Side-chain swaps in a minibinder against a DUF86 domain-containing protein

Our target was a DUF86 domain-containing protein from Betaproteobacteria: MNPGPEADRVLLAHMRECLDRIREYTNADRARFDTSRLVQDAVIRNLQTLAESSQRLSSEIKGTEPQTPWRELAGFRNVIVHGYLGVDLGAVWLVVEKDLPPLAEAVNRMTTRLDAQG

This was the starting minibinder: PSPPARRAIGRVRRLVARYSRAVREGSPELPAIRRAIRRVIEAMDSDQATAFRLRILMAEGLIKAQQQ

Modelled complex:
Amino acid sequence: MNPGPEADRVLLAHMRECLDRIREYTNADRARFDTSRLVQDAVIRNLQTLAESSQRLSSEIKGTEPQTPWRELAGFRNVIVHGYLGVDLGAVWLVVEKDLPPLAEAVNRMTTRLDAQG
Amino acid sequence: PSPPARRAIGRVRRLVARYSRAVREGSPELPAIRRAIRRVIEAMDSDQATAFRLRILMAEGLIKAQQQ
Repeated sequence: MNPGPEADRVLLAHMRECLDRIREYTNADRARFDTSRLVQDAVIRNLQTLAESSQRLSSEIKGTEPQTPWRELAGFRNVIVHGYLGVDLGAVWLVVEKDLPPLAEAVNRMTTRLDAQG
Repeated sequence: PSPPARRAIGRVRRLVARYSRAVREGSPELPAIRRAIRRVIEAMDSDQATAFRLRILMAEGLIKAQQQ
């Protein structure tokens, strides 16, 4: 999908869905994530889609949220795809716990900005 | 990145390298190294972008270490 406001709207909606699903599946419960292969797999799949969608966002809309670490989020996709079955689900949980809530707020602001433009 | 962010990135990279060696050697140091990495990251919590980058570096490094 080429960059542009319409493409950005679709990508942001996909990112929001992924973020909502991760929140729902984990319910802020580290123990649920640690002990359920189903929750782990679901979280990992949604993190992958989230990171992939973020890579396709236009530089223009990403520029409206400069505090969001877009490069690092894109790099996280590669870690997820190639190695999520490793030992350190704890490190993945830290991203879920600490980094996804601020990202969700940024996604909401970006969506609002696009809506105001058109 | 800022000088504190550059220092934190360097320290996490060195700790990840130590973790990777400890995995290969069967060392009992793994929990201590994890704690050290987390402390560096926590010291950067007010710098959201750096903290996120450091958590990615931790996740990547620890997963790769297990794959060796």

Every structure and binding effect I describe was a computed prediction, and none was measured.

The first trial was R53→H, in the binder's third helix, where arginine lay against target E72 and formed a salt bridge with it. With this swap, predicted affinity fell sharply. Histidine still touched E72 and hydrogen-bonded to it, but being mostly neutral, it probably could not replace the charge pairing.

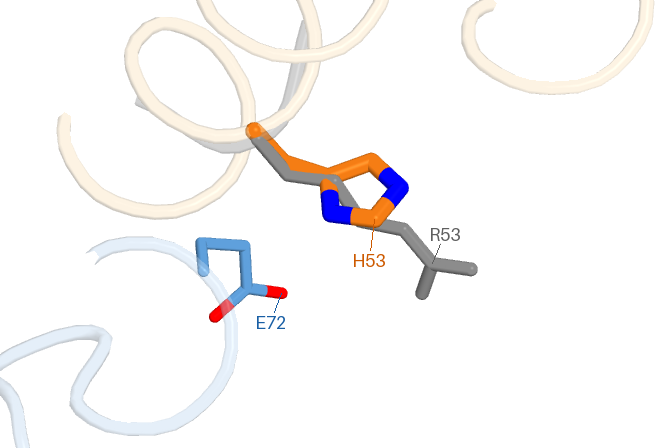
R53→H beside target E72, with the old side chain gray, the new one orange and target residues blue. Dashes in these pictures mark polar contacts in a single prediction; a bond that most other predictions lack is treated as absent in the text.

Next came A49→I with R55→Q, in the same helix. Alanine had grazed target Q67 and P69, while arginine rested on target L94, K98 and D99, salt-bridging the last. From what the model said, the pair likely diminished binding severely. No reliable pose emerged. I suspect the lost salt bridge, though either swap could have contributed.

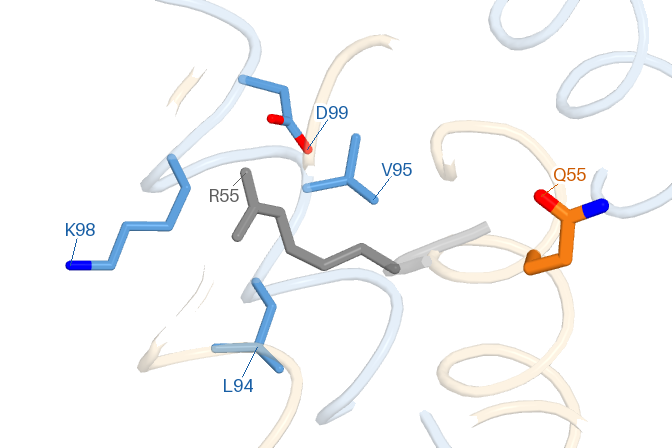
R55→Q laid onto the earlier pose, near target L94, V95, K98 and D99.

Q48→I changed a third-helix glutamine that leaned on target P102. With isoleucine there, modelled binding weakened. The new side chain only brushed target Q67, and binder A59 lost contact with target A91. Perhaps the shorter, branched residue could not reach as glutamine had.

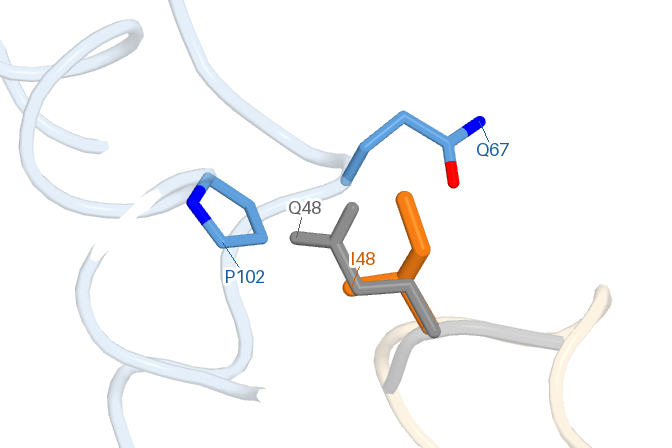
Q48→I with target Q67 and P102.

The fourth trial combined R38→I and A49→P. The arginine, in the second helix, touched target L94 but sat near the like charge of target R30; the alanine skimmed target Q67 and P69. My read of the prediction was a probable gain in affinity, and both swaps entered the working design. Isoleucine hardly reached L94, while proline settled against target Q67. Relieving repulsion may have helped, as may a rigid proline near the start of a helix, but I cannot separate the two.

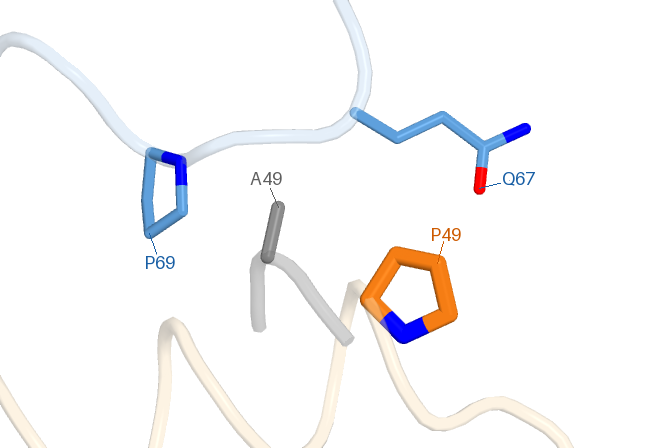
A49→P with target Q67 and P69.

Toward the end of the third helix came L62→R with Q67→Y. Leucine had touched target D88, and binder Q67 lay against target G83 and L85, hydrogen-bonding to the G83 backbone. Introducing both gave a steep decline in computed binding. Arginine only grazed target G86, tyrosine found no lasting partner, and the binder shifted, parting its F52 from target L103 and its I63 from target V79. One or both larger side chains may have fitted this target loop poorly.

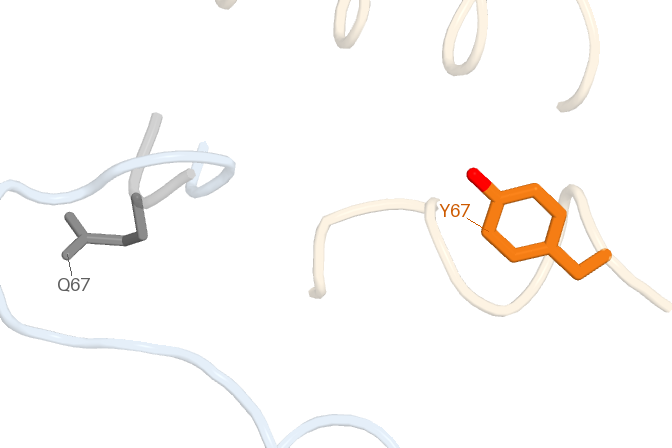
Binder Q67→Y, with the old binder laid onto the new pose and no target residue near enough to draw.

I56→T altered the middle of the third helix, where isoleucine contacted target E72, L73 and V95. This variant was predicted to associate far more readily than the working design, and replaced it. The binder repositioned, with threonine against target F76 and V79. Binder I38 gained target L94 and binder Q48 gained target P69 and P102, although some other contacts went. The smaller side chain plausibly let the whole helix seat better.

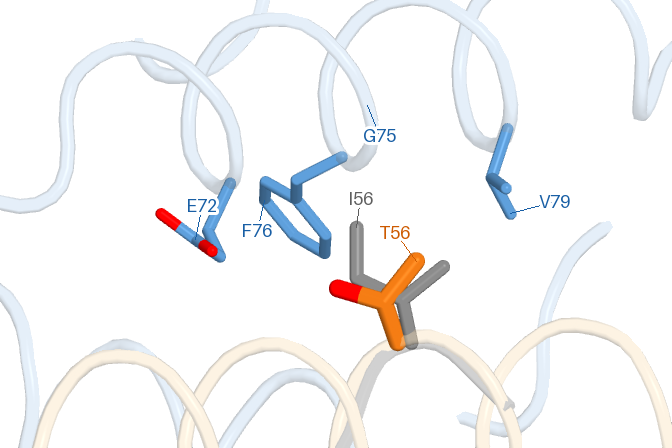
I56→T with target E72, G75, F76 and V79, the old binder laid onto the new pose.

Farther along that helix, I63→S replaced an isoleucine resting on target loop residues G86 and V87. In this case, predicted affinity stayed about level, and the working design kept isoleucine. Serine touched V87 and hydrogen-bonded to the G86 backbone, perhaps making up for lost nonpolar contact.

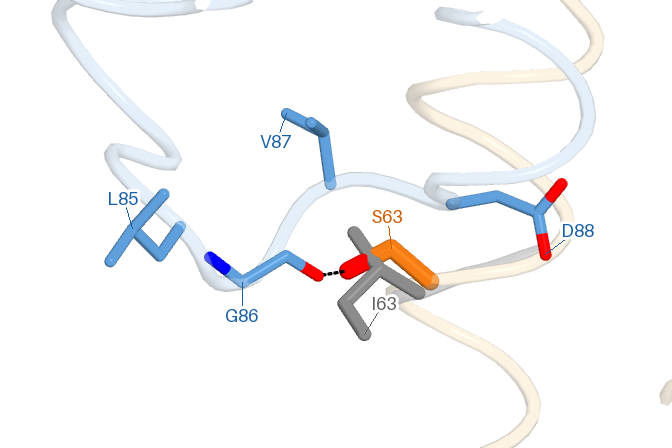
I63→S with target L85, G86, V87 and D88.

R34→H changed the second-helix arginine that formed a salt bridge with target D88. According to the model, it likely reduced binding greatly. Histidine scarcely reached D88, and binder I38, Q48 and P49 each lost a contact. A long, positive side chain seemed to help hold the binder in place.

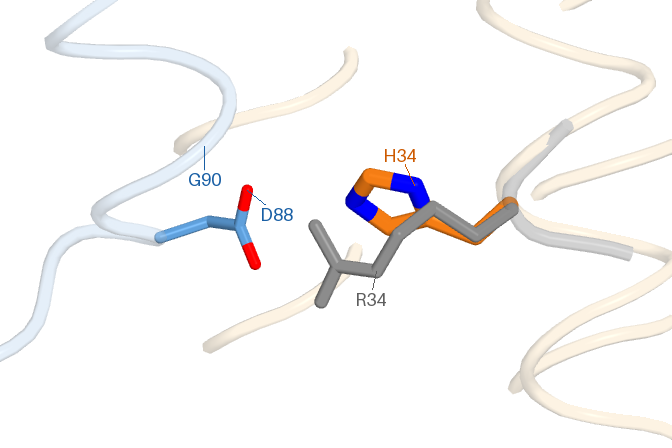
R34→H with target D88 and G90.

Then came F52→N with R55→G, in the third helix. Phenylalanine had nestled among target P69, E72, L73, F76, V95 and D99, while arginine lay along target L94, V95 and K98 and paired with D99. With both swapped, expected binding weakened drastically. The model gave no dependable pose. Removing an aromatic ring and a charge pair together presumably stripped the heart of the interface.

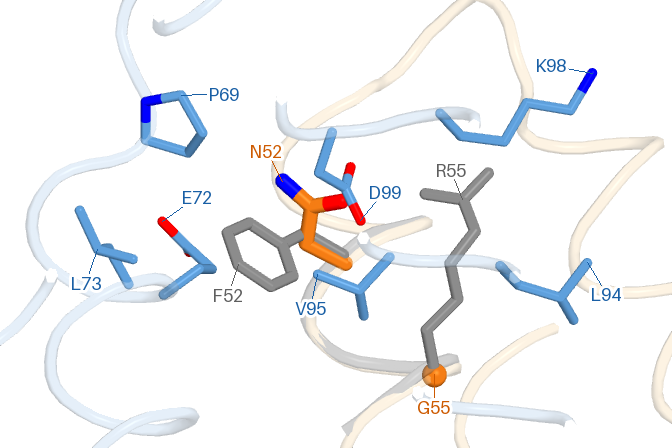
F52→N and R55→G laid onto the earlier pose, with target P69, E72, L73, L94, V95, K98 and D99.

The tenth trial paired F52→Y, at that same largely nonpolar patch, with L62→V, where leucine met target D88. I read the prediction as a probable heavy loss in affinity. The binder could not be placed with confidence. Burying tyrosine's hydroxyl may have been costly, or valine may have been too short and less suited to a helix; neither was tested alone.

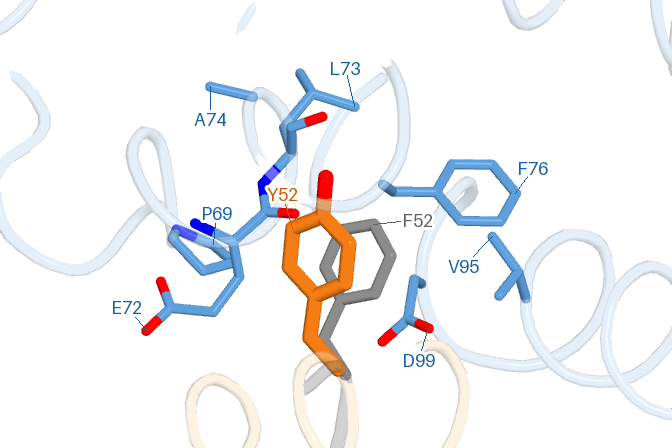
F52→Y laid onto the earlier pose, with target residues including P69, E72, L73, F76, V95 and D99.

I63→M returned to the isoleucine beside target G86 and V87. Putting methionine there brought a large decline in predicted binding. It reached target V79 and V87, and the pose moved, making some new contacts but pulling binder I38 off target L94 and binder Q48 and P49 off target P69. The longer side chain may have levered the helix out of position.

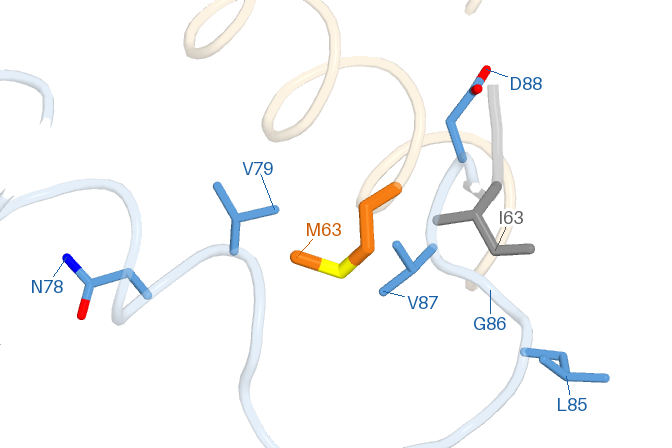
I63→M with target N78, V79 and L85 through D88.

R55→M changed only the arginine that spanned target L94, V95 and K98 and salt-bridged D99. The variant was modelled as associating much less readily than the working design, with no trustworthy pose. Methionine offered a long nonpolar chain without a charge, so I infer that the pairing with D99 mattered.

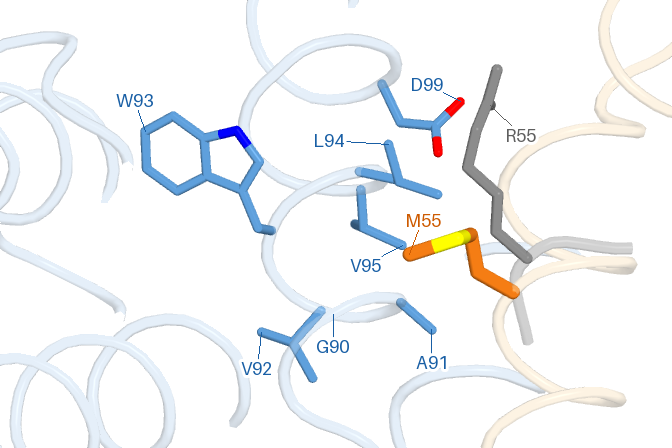
R55→M laid onto the earlier pose, with target G90 through V95 and D99.

D45→E came together with P49→N. The aspartate, in a binder loop, just brushed target K98, and the proline sat on target P69 and E72. Given these swaps, computed affinity dropped a long way. Glutamate made no consistent contact, asparagine lay against target Q67, and binder Q48 left target P69 and P102. Losing proline may have loosened the start of the helix, though glutamate could share the blame.

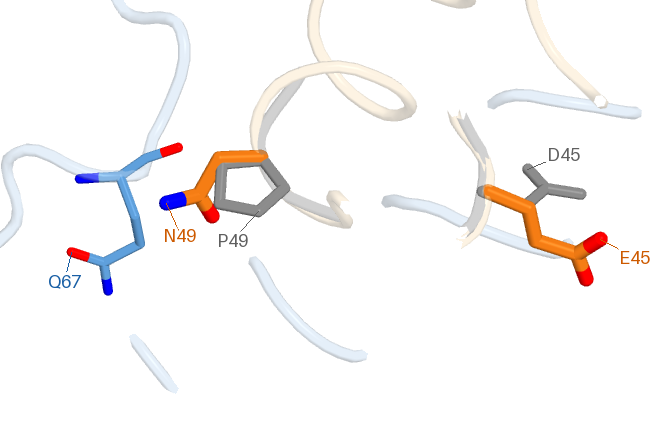
P49→N and D45→E with target Q67, the old binder laid onto the new pose.

A59→Y replaced a third-helix alanine whose backbone hydrogen-bonded to the backbone of target D88. By the model's account, binding likely suffered badly. There was no convincing pose to inspect, but backbones that close probably left no room for a ring.

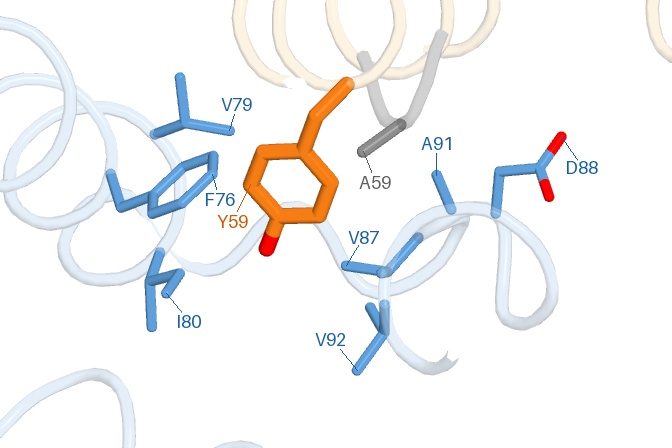
A59→Y with target F76, V79, I80, V87, D88, A91 and V92.

T56→W exchanged the threonine lying against target F76 and V79. With tryptophan, predicted binding became far weaker. The ring made extensive contact, with target L47, L73, F76, V95 and D99, and binder R13 gained a salt bridge to target E72. Yet the binder moved, and its I38 and Q48 lost the contacts gained with threonine. Bulk here apparently improved local packing at the expense of the overall fit.

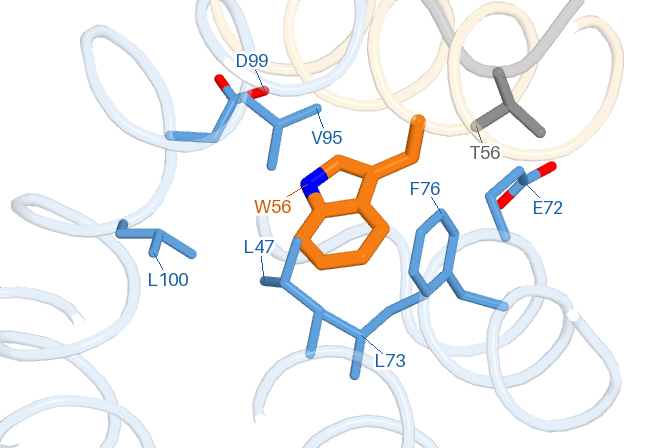
T56→W with target L47, E72, L73, F76, V95, D99 and L100.

R34→K revisited the arginine paired with target D88. My reading of the model was a probable large loss in affinity. Lysine kept the salt bridge, but the pose shifted, and binder I38 and Q48 again lost their partners. Charge alone seemed insufficient; arginine's reach and broad hydrogen-bonding tip may have set the geometry.

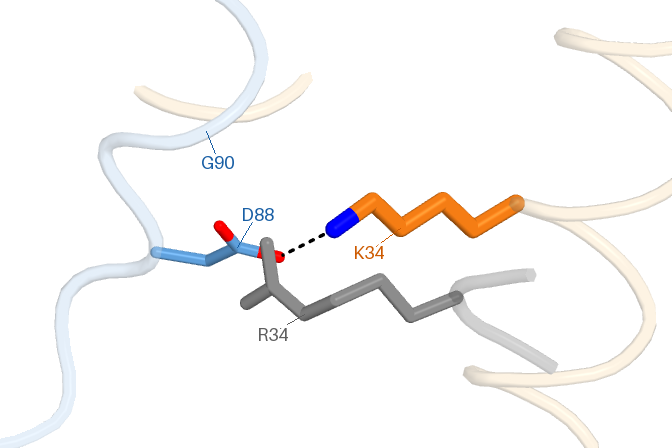
R34→K with target D88 and G90.

A59→R went back to the alanine that shared a backbone hydrogen bond with target D88. Introducing arginine produced a severe decline in modelled binding, and no pose could be trusted. Although D88 offered an opposite charge, crowding probably prevailed, as with tyrosine.

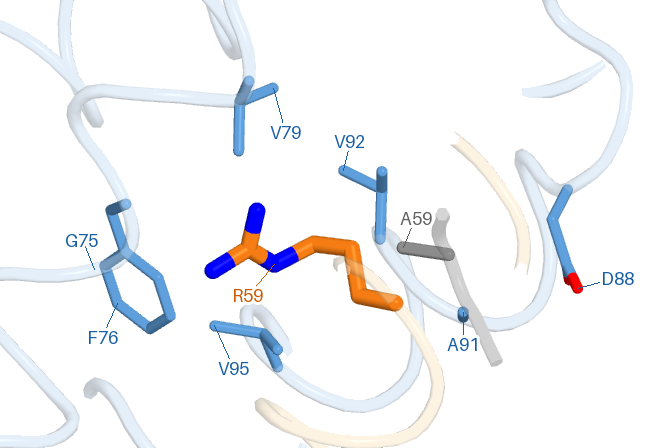
A59→R with target G75, F76, V79, D88, A91, V92 and V95.

I63→G removed the side chain resting on target G86 and V87. The variant was predicted to associate more readily than the working design, and the swap was kept. Glycine only skimmed target G86, V87 and D88, so direct contacts did not explain the gain. With serine neutral and methionine unfavorable, my guess is that this loop benefited from room.

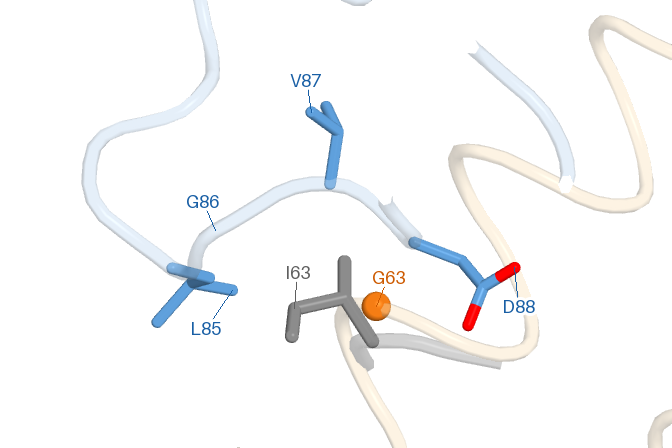
I63→G with target L85, G86, V87 and D88.

The best design overall carried R38→I, A49→P, I56→T and I63→G. It had a confidently modelled interface and was predicted to bind far better than the start: PSPPARRAIGRVRRLVARYSRAVREGSPELPAIRRAIIRVIEAMDSDQPTAFRLRTLMAEGLGKAQQQ

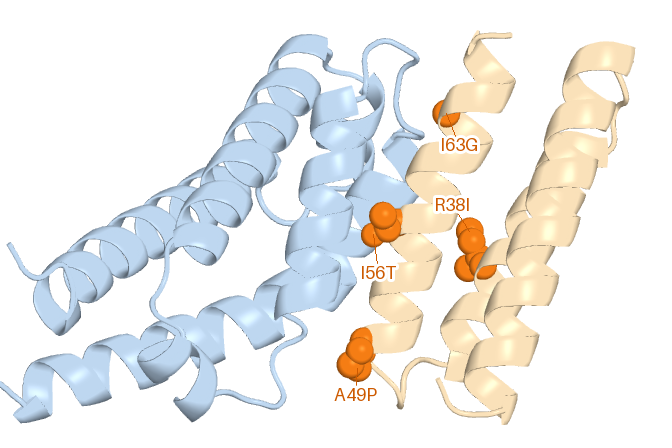
The final complex, with the target pale blue, the binder pale orange and side chains differing from the start as orange spheres.

So what did this target want? The predictions favored a binder whose third helix placed phenylalanine 52 against the largely nonpolar patch around target L73, F76 and V95, with arginines at binder positions 55 and 34 pairing with target D99 and D88. Around that core, they favored compact binder residues: threonine at 56, alanine at 59 and glycine at 63. They also preferred binder Q48 and R53, each tested only in the starting design, and I38 with P49, supported only as a pair.

The predictions argued against bulky side chains at binder positions 56 and 59, a longer one at 63, and replacing either anchoring arginine, even with lysine at 34. How the whole helix sat appeared to matter more than how much any one side chain touched.